Our target is serine acetyltransferase from Rhodobacterales, an enzyme of cysteine biosynthesis. The site is a surface of short strands and loops, with hydrophobic side chains lying beside exposed polar groups.

Here is the target sequence: MSVRPKLLRAPLTVLYRIGTKLTEWFCGIMLPYTVIVGRRVRLEHFGGMILIASAIGDEVTIRQNTTFGIVRVGGEIEWPVIGDGADIGAGAVIIGDVKVGKGARIGANAVVLKDVPANASAVGVPARNIVKA

And here is the starting binder, a helical miniprotein of 86 residues: EPNFYEAFRAQMRELVEAVRDDGVPISRSAVQALREHFRFQARRAPARDGDRDAEAAREFFFSLDRFFRELFRIVDERAEAARRRR

Predicted complex (target, then binder):
Amino acid sequence: MSVRPKLLRAPLTVLYRIGTKLTEWFCGIMLPYTVIVGRRVRLEHFGGMILIASAIGDEVTIRQNTTFGIVRVGGEIEWPVIGDGADIGAGAVIIGDVKVGKGARIGANAVVLKDVPANASAVGVPARNIVKA
Amino acid sequence: EPNFYEAFRAQMRELVEAVRDDGVPISRSAVQALREHFRFQARRAPARDGDRDAEAAREFFFSLDRFFRELFRIVDERAEAARRRR
């Protein structure tokens, strides 16, 4: 006897959607189930977070009022990727096909529209990369 | 506890100034994504003092509309100017 996956999964999907909405409503965090999230991700001073990325790495720290967002380019959706150990300042905005490198530091209120190299800092509106020698 | 709206207004103002005054390039779809970011932040603002918080929210949304109309205007004008040069 085979059980159709859709019939068995329907009530679980509904419970998941309700739980996701309660989290958004109570905590102010939007984190879609499709985002691949690493281990030991820290949400410091959480709230006001839209975390729409393809992946968030291990040991990433994310502060309040942050957005990872998509853009459409030629009918394609472009997603941010947040590398391991990245440190995301409060109010930061990271939008589009942006790769935040391993250990990168994103300054508070920075608007990041292009890649940030590993261990670099990105600051300002729009963000500029500061690379240590 | 920073002022909930002031940081967002500063971000919006700095963005308009960079694009308008410094000629920083930005795509139309990135402007759209930024607008949705600020709309989300404004909508989740707590209503700690109902009437005053509601008025502050309306003032912010008015500011947001004005800032993003200006950004879209600049981006669209630059796209039109580039087409005329080709």

Its first helix runs past target N109 and V125, a loop reaches target P126 and L113, and its second helix stretches from target V71 to G48. The structures and effects on binding we will see all come from computation, with nothing measured. Each variant is built on the best design so far, which we call the template.

We begin with A30T and Q41R, and there is reason to expect that they make binding stronger. Binder Q41 already hydrogen bonds to the backbone of target G48. The longer arginine keeps that bond, adds others to the backbone of N65 and T66 and to T67, and lies against I50. Meanwhile, the threonine finds target L113. The binder also repositions, so we cannot divide the credit, and both mutations enter the template.

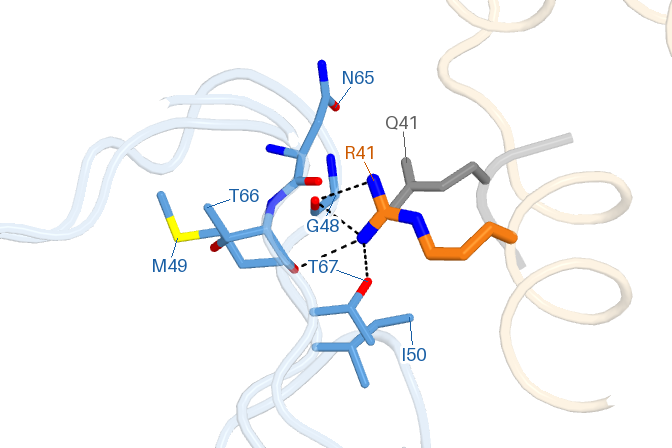
Q41R near target G48, N65, T66 and T67, with the old side chain gray, the new one orange and the target blue. Here and below, any dashes link polar atoms that lie close in one sampled model; the description keeps to bonds found in a majority of the models.

Incorporating S29A and H37Q is predicted not to alter affinity. Both sit in the second helix. Position 29 only grazes the target either way, while glutamine at 37 keeps the histidine's contact with target T67 but loses G69 and I95. The template stays.

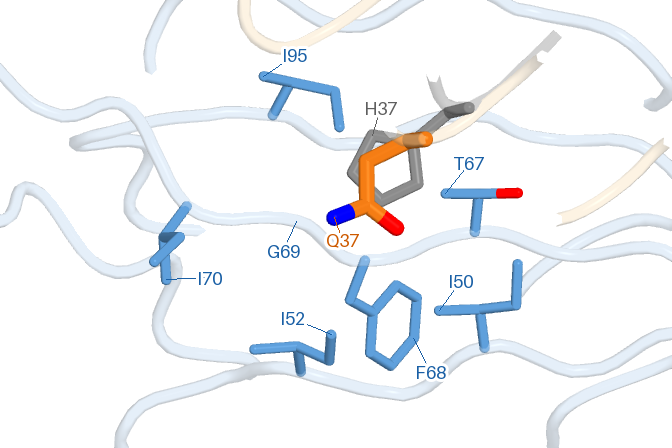
H37Q near target T67, G69 and I95.

Adding F4S and R41Y should make predicted binding weaker. Serine gives up the phenylalanine's contact with target N65. Tyrosine retains much of the arginine's network, but loses I50 and the bond to the N65 backbone. Either mutation could be responsible.

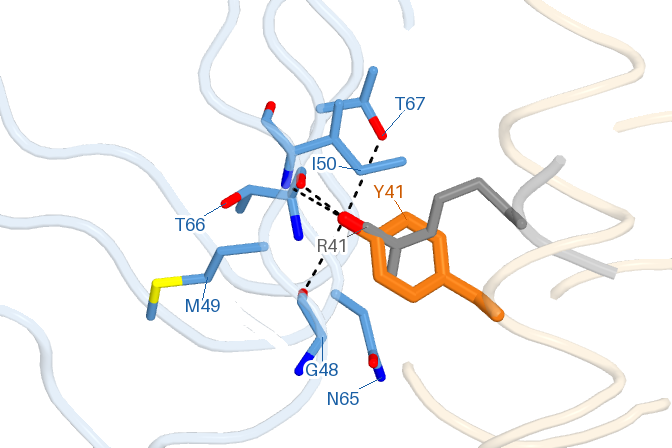
R41Y near target G48, I50, N65 and T67.

Introduced into the binder, E1R and E14Q give a computed affinity that is conserved. The first residue makes no lasting contact, and position 14 rests against target V125 with or without its charge. Neither is kept.

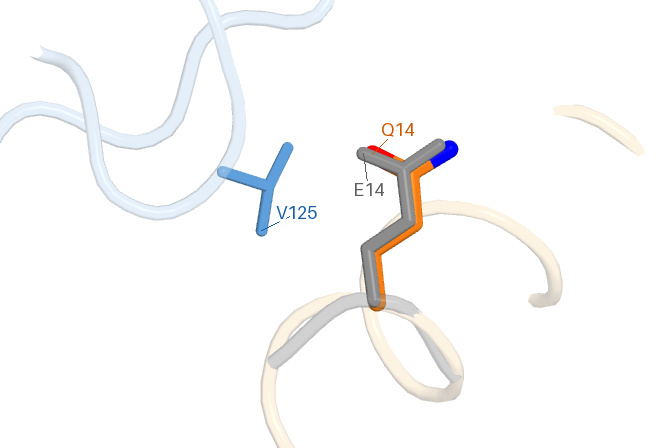
E14Q beside target V125.

With A33I, we have reason to expect weaker binding. The alanine, in the second helix, sits against target V71. Isoleucine meets I95 instead, and the binder moves, costing its Q11 a bond to the target G91 backbone and its F4 the contact with N65. A small side chain probably lets this helix seat better.

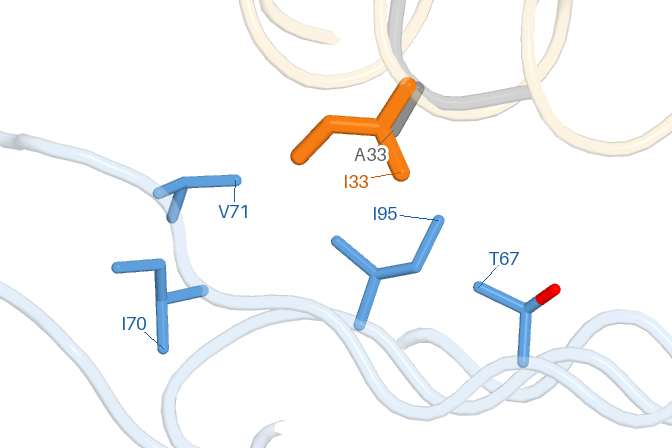
A33I near target V71 and I95, with the template overlaid on the variant's pose.

Incorporating F40W and R41K leaves modelled affinity about where it was. Tryptophan keeps target I50 and extends to M30. Lysine, also long and positively charged, reproduces the arginine's hydrogen bonds. We keep the template.

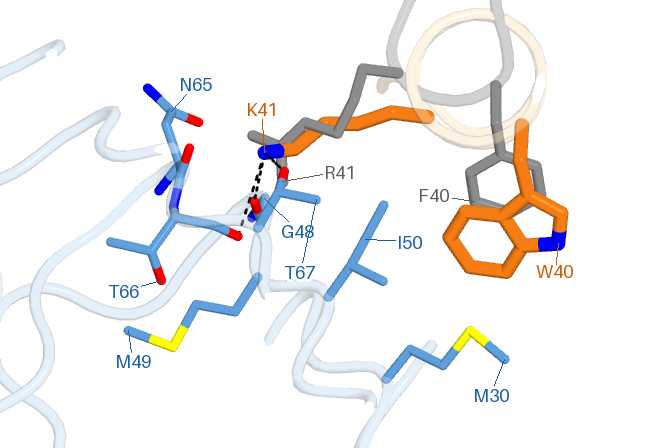
R41K and F40W near target M30, I50, N65 and T67.

Adding Q11I and S29G should make binding far weaker, and the prediction cannot even place the binder reliably. Binder Q11 had bonded to the backbone of target G91 and N109, which an isoleucine side chain cannot do. Glycine may also loosen the second helix, so the blame remains uncertain.

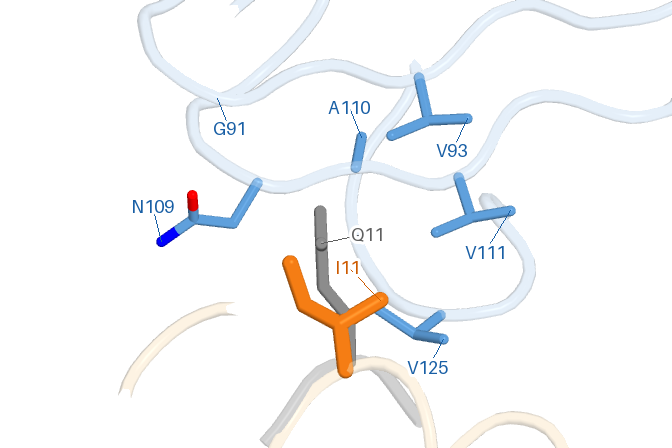
Q11I near target G91, N109 and V111.

Introduced together, E14Q and V24Y give a predicted affinity that is improved. In the binder's loop, valine touches target P126, whereas tyrosine spans both P126 and K114. Position 14 stays against target V125. Since E14Q made little difference in its earlier pairing, the broad aromatic ring is the likelier cause. Both are carried forward.

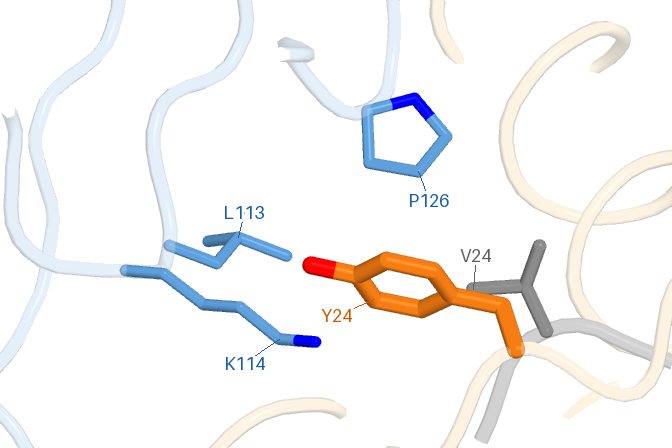
V24Y near target K114 and P126.

Next come Y5F and S29A, which we expect to weaken binding. Position 5 has no persistent contact with the target. In this template, however, binder S29 hydrogen bonds to the backbone of target R72, and alanine lacks the hydroxyl to do so. That may explain why S29A seemed harmless earlier, when the bond was absent.

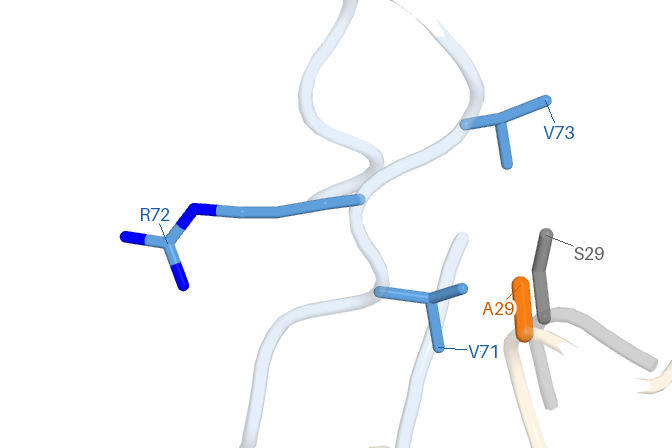
S29A near target V71, R72 and V73.

Incorporating L15F is predicted to reduce affinity sharply. This leucine in the first helix lies against target V125 and P126. Phenylalanine keeps those and reaches V111 and L113, but binder L34 loses L113. The ring plausibly crowds its neighbors, so extra contact need not mean a better fit.

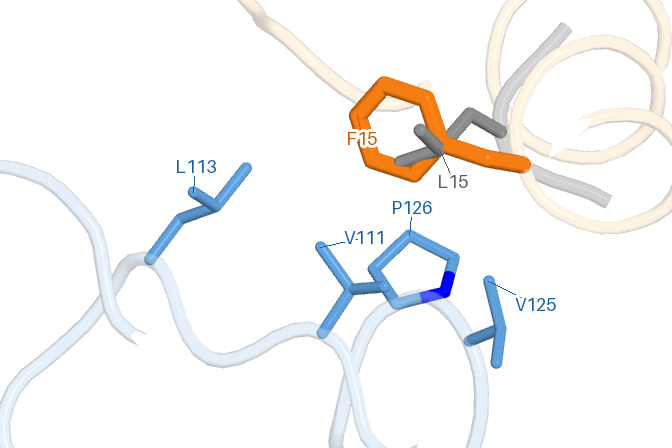
L15F near target V111, L113, V125 and P126.

Adding T30Q and R41L should make computed binding much weaker. Leucine cannot supply the arginine's bonds to the backbone of target G48 and N65, and it only brushes I50. Glutamine at 30 largely lets go of target L113. Both losses may contribute.

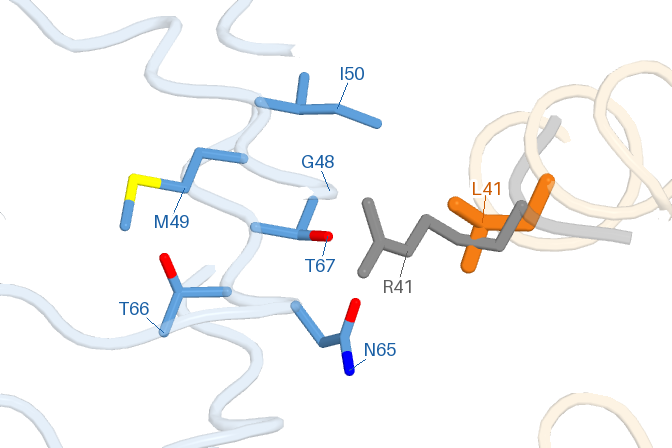
R41L near target G48, I50 and N65.

Introduced into the first helix, A7I gives a modelled affinity that is improved, and it joins the template. Alanine has no lasting contact, and isoleucine merely skims target N109. Elsewhere, binder D22 gains a salt bridge to target R128, while binder Q11 loses its bond to G91. These contacts do not clearly explain the gain.

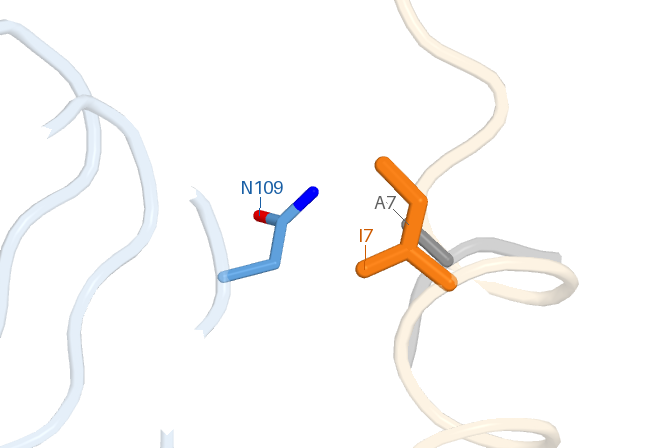
A7I beside target N109.

There is reason to expect that Y24L makes binding weaker. Leucine holds on to target P126 but loses K114, and binder T30 slips off target L113. This single mutation supports our reading that the tyrosine's reach matters.

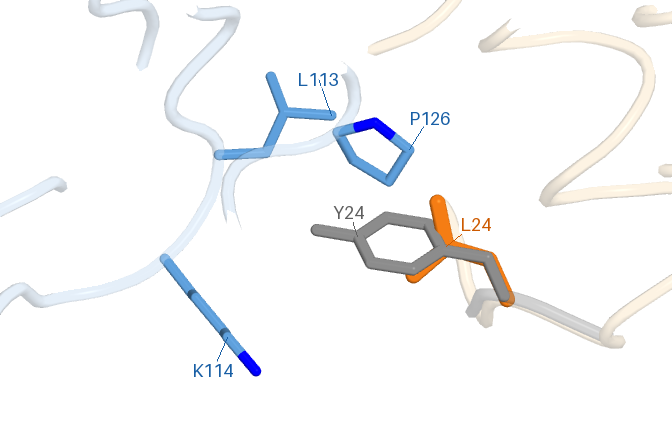
Y24L near target L113, K114 and P126.

Incorporating L34Y is predicted to reduce affinity severely, leaving no dependable binding arrangement. The leucine, in the second helix, rests on target L113. A larger ring with a polar tip probably cannot fit that hydrophobic patch.

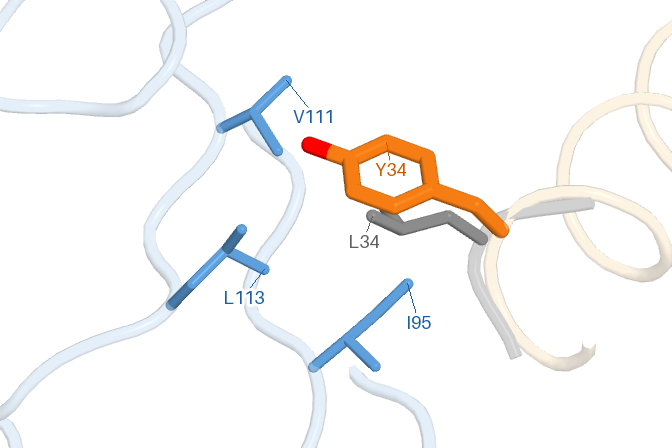
L34Y near target I95, V111 and L113, with the variant overlaid on the template's pose.

Adding P2M and S29A should make predicted binding weaker. Methionine drops the proline's faint contact with target N65, and alanine again removes the bond to the target R72 backbone. The repetition points toward the serine, though we have not seen it changed alone.

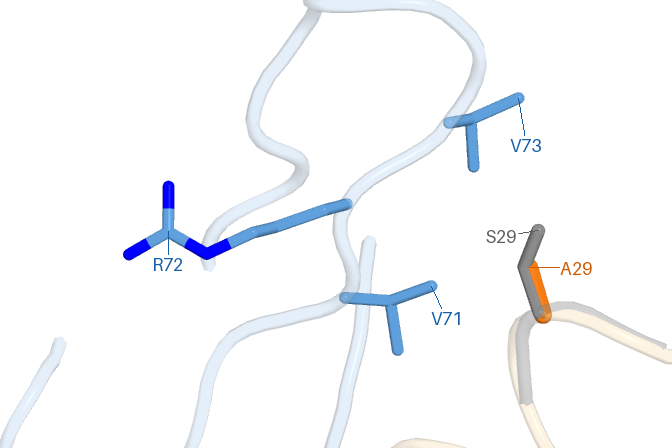
S29A beside target V71, R72 and V73.

Introduced together, L15F and R41K give a computed affinity that is badly compromised. Phenylalanine again reaches target L113, while lysine keeps most of the arginine's bonds but misses the target T66 backbone. L15F was very costly by itself, so it could account for this result.

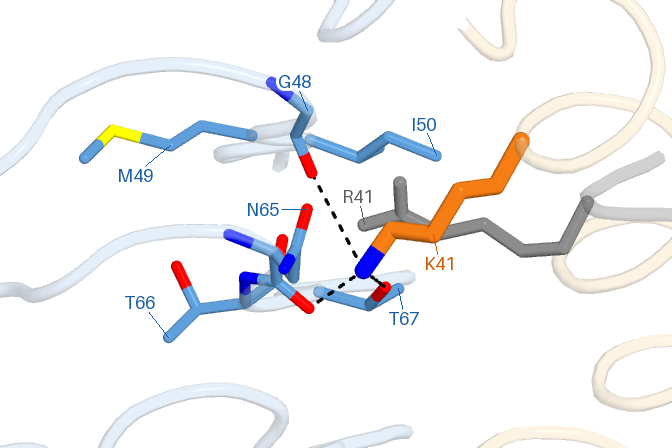
R41K near target G48, N65, T66 and T67.

With A33I and R41K, we expect far weaker binding. Isoleucine again trades target V71 for I95, and the binder is displaced. Lysine leaves the region around target G48 to bond with N109, and binder Q11 loses its own bond there. Lysine may be less able than arginine to hold its place when the helix is pushed.

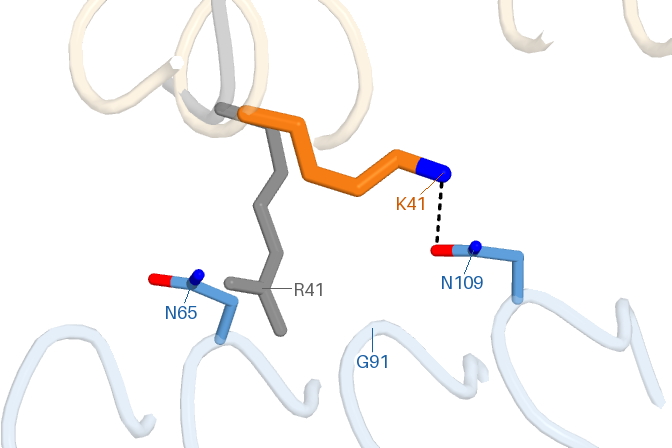
R41K near target N65, G91 and N109, with the template overlaid on the variant's pose.

Incorporating I74L is predicted not to alter affinity, and the template stays. This position lies in the third helix, away from the target. The salt bridge from binder D22 to target R128 disappears, which suggests that it contributes little.

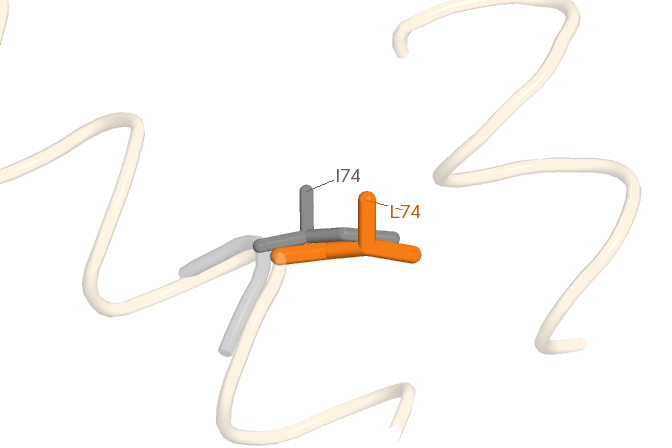
I74L, with no target residue close enough to draw.

Adding L15I should make modelled binding no different, so we retain leucine. Isoleucine keeps target V125 and gives up P126. An aliphatic side chain of the same size seems to be accommodated where phenylalanine was not.

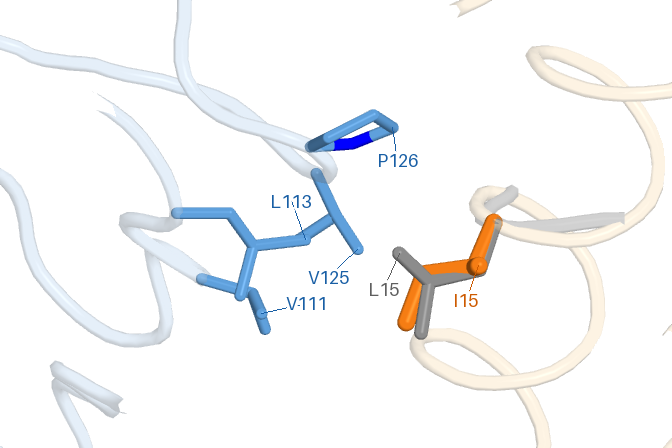
L15I near target V125 and P126.

The best design overall therefore carries A7I, E14Q, V24Y, A30T and Q41R. It is predicted to bind far better than the starting binder, with a confidently modelled interface.

Here is its sequence: EPNFYEIFRAQMRQLVEAVRDDGYPISRSTVQALREHFRFRARRAPARDGDRDAEAAREFFFSLDRFFRELFRIVDERAEAARRRR

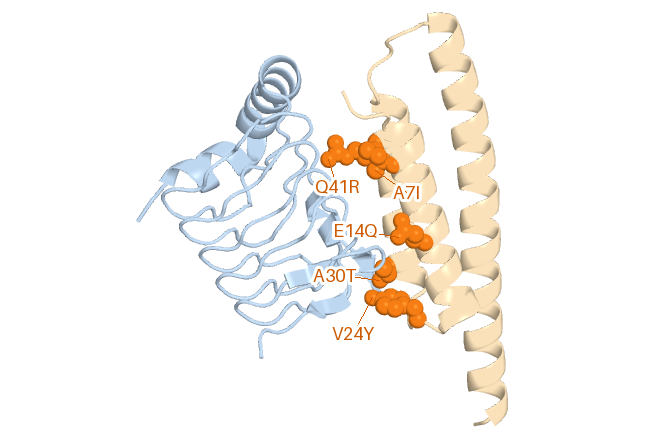
The final complex, with the target pale blue, the binder pale orange and the side chains that differ from the start as orange spheres.

So what does this target want? The predictions favor a long hydrogen bond donor at binder position 41, facing target G48, N65, T66 and T67. Arginine is the safer choice, with lysine tolerated in one setting. They also favor keeping Q11 against the target N109 backbone and S29 against the R72 backbone, although the evidence for all these polar positions comes from paired mutations.

On the hydrophobic surface, they favor a close fit: leucine or isoleucine at binder position 15 against target V125, leucine at 34 and perhaps threonine at 30 against L113, and alanine at 33 against V71. Bulk is rewarded at binder position 24, where tyrosine covers target K114 and P126, and isoleucine helps at 7 for less obvious reasons. What the predictions discourage is stripping away the polar groups that meet the target's backbone, or forcing larger side chains into binder positions 15, 33 and 34.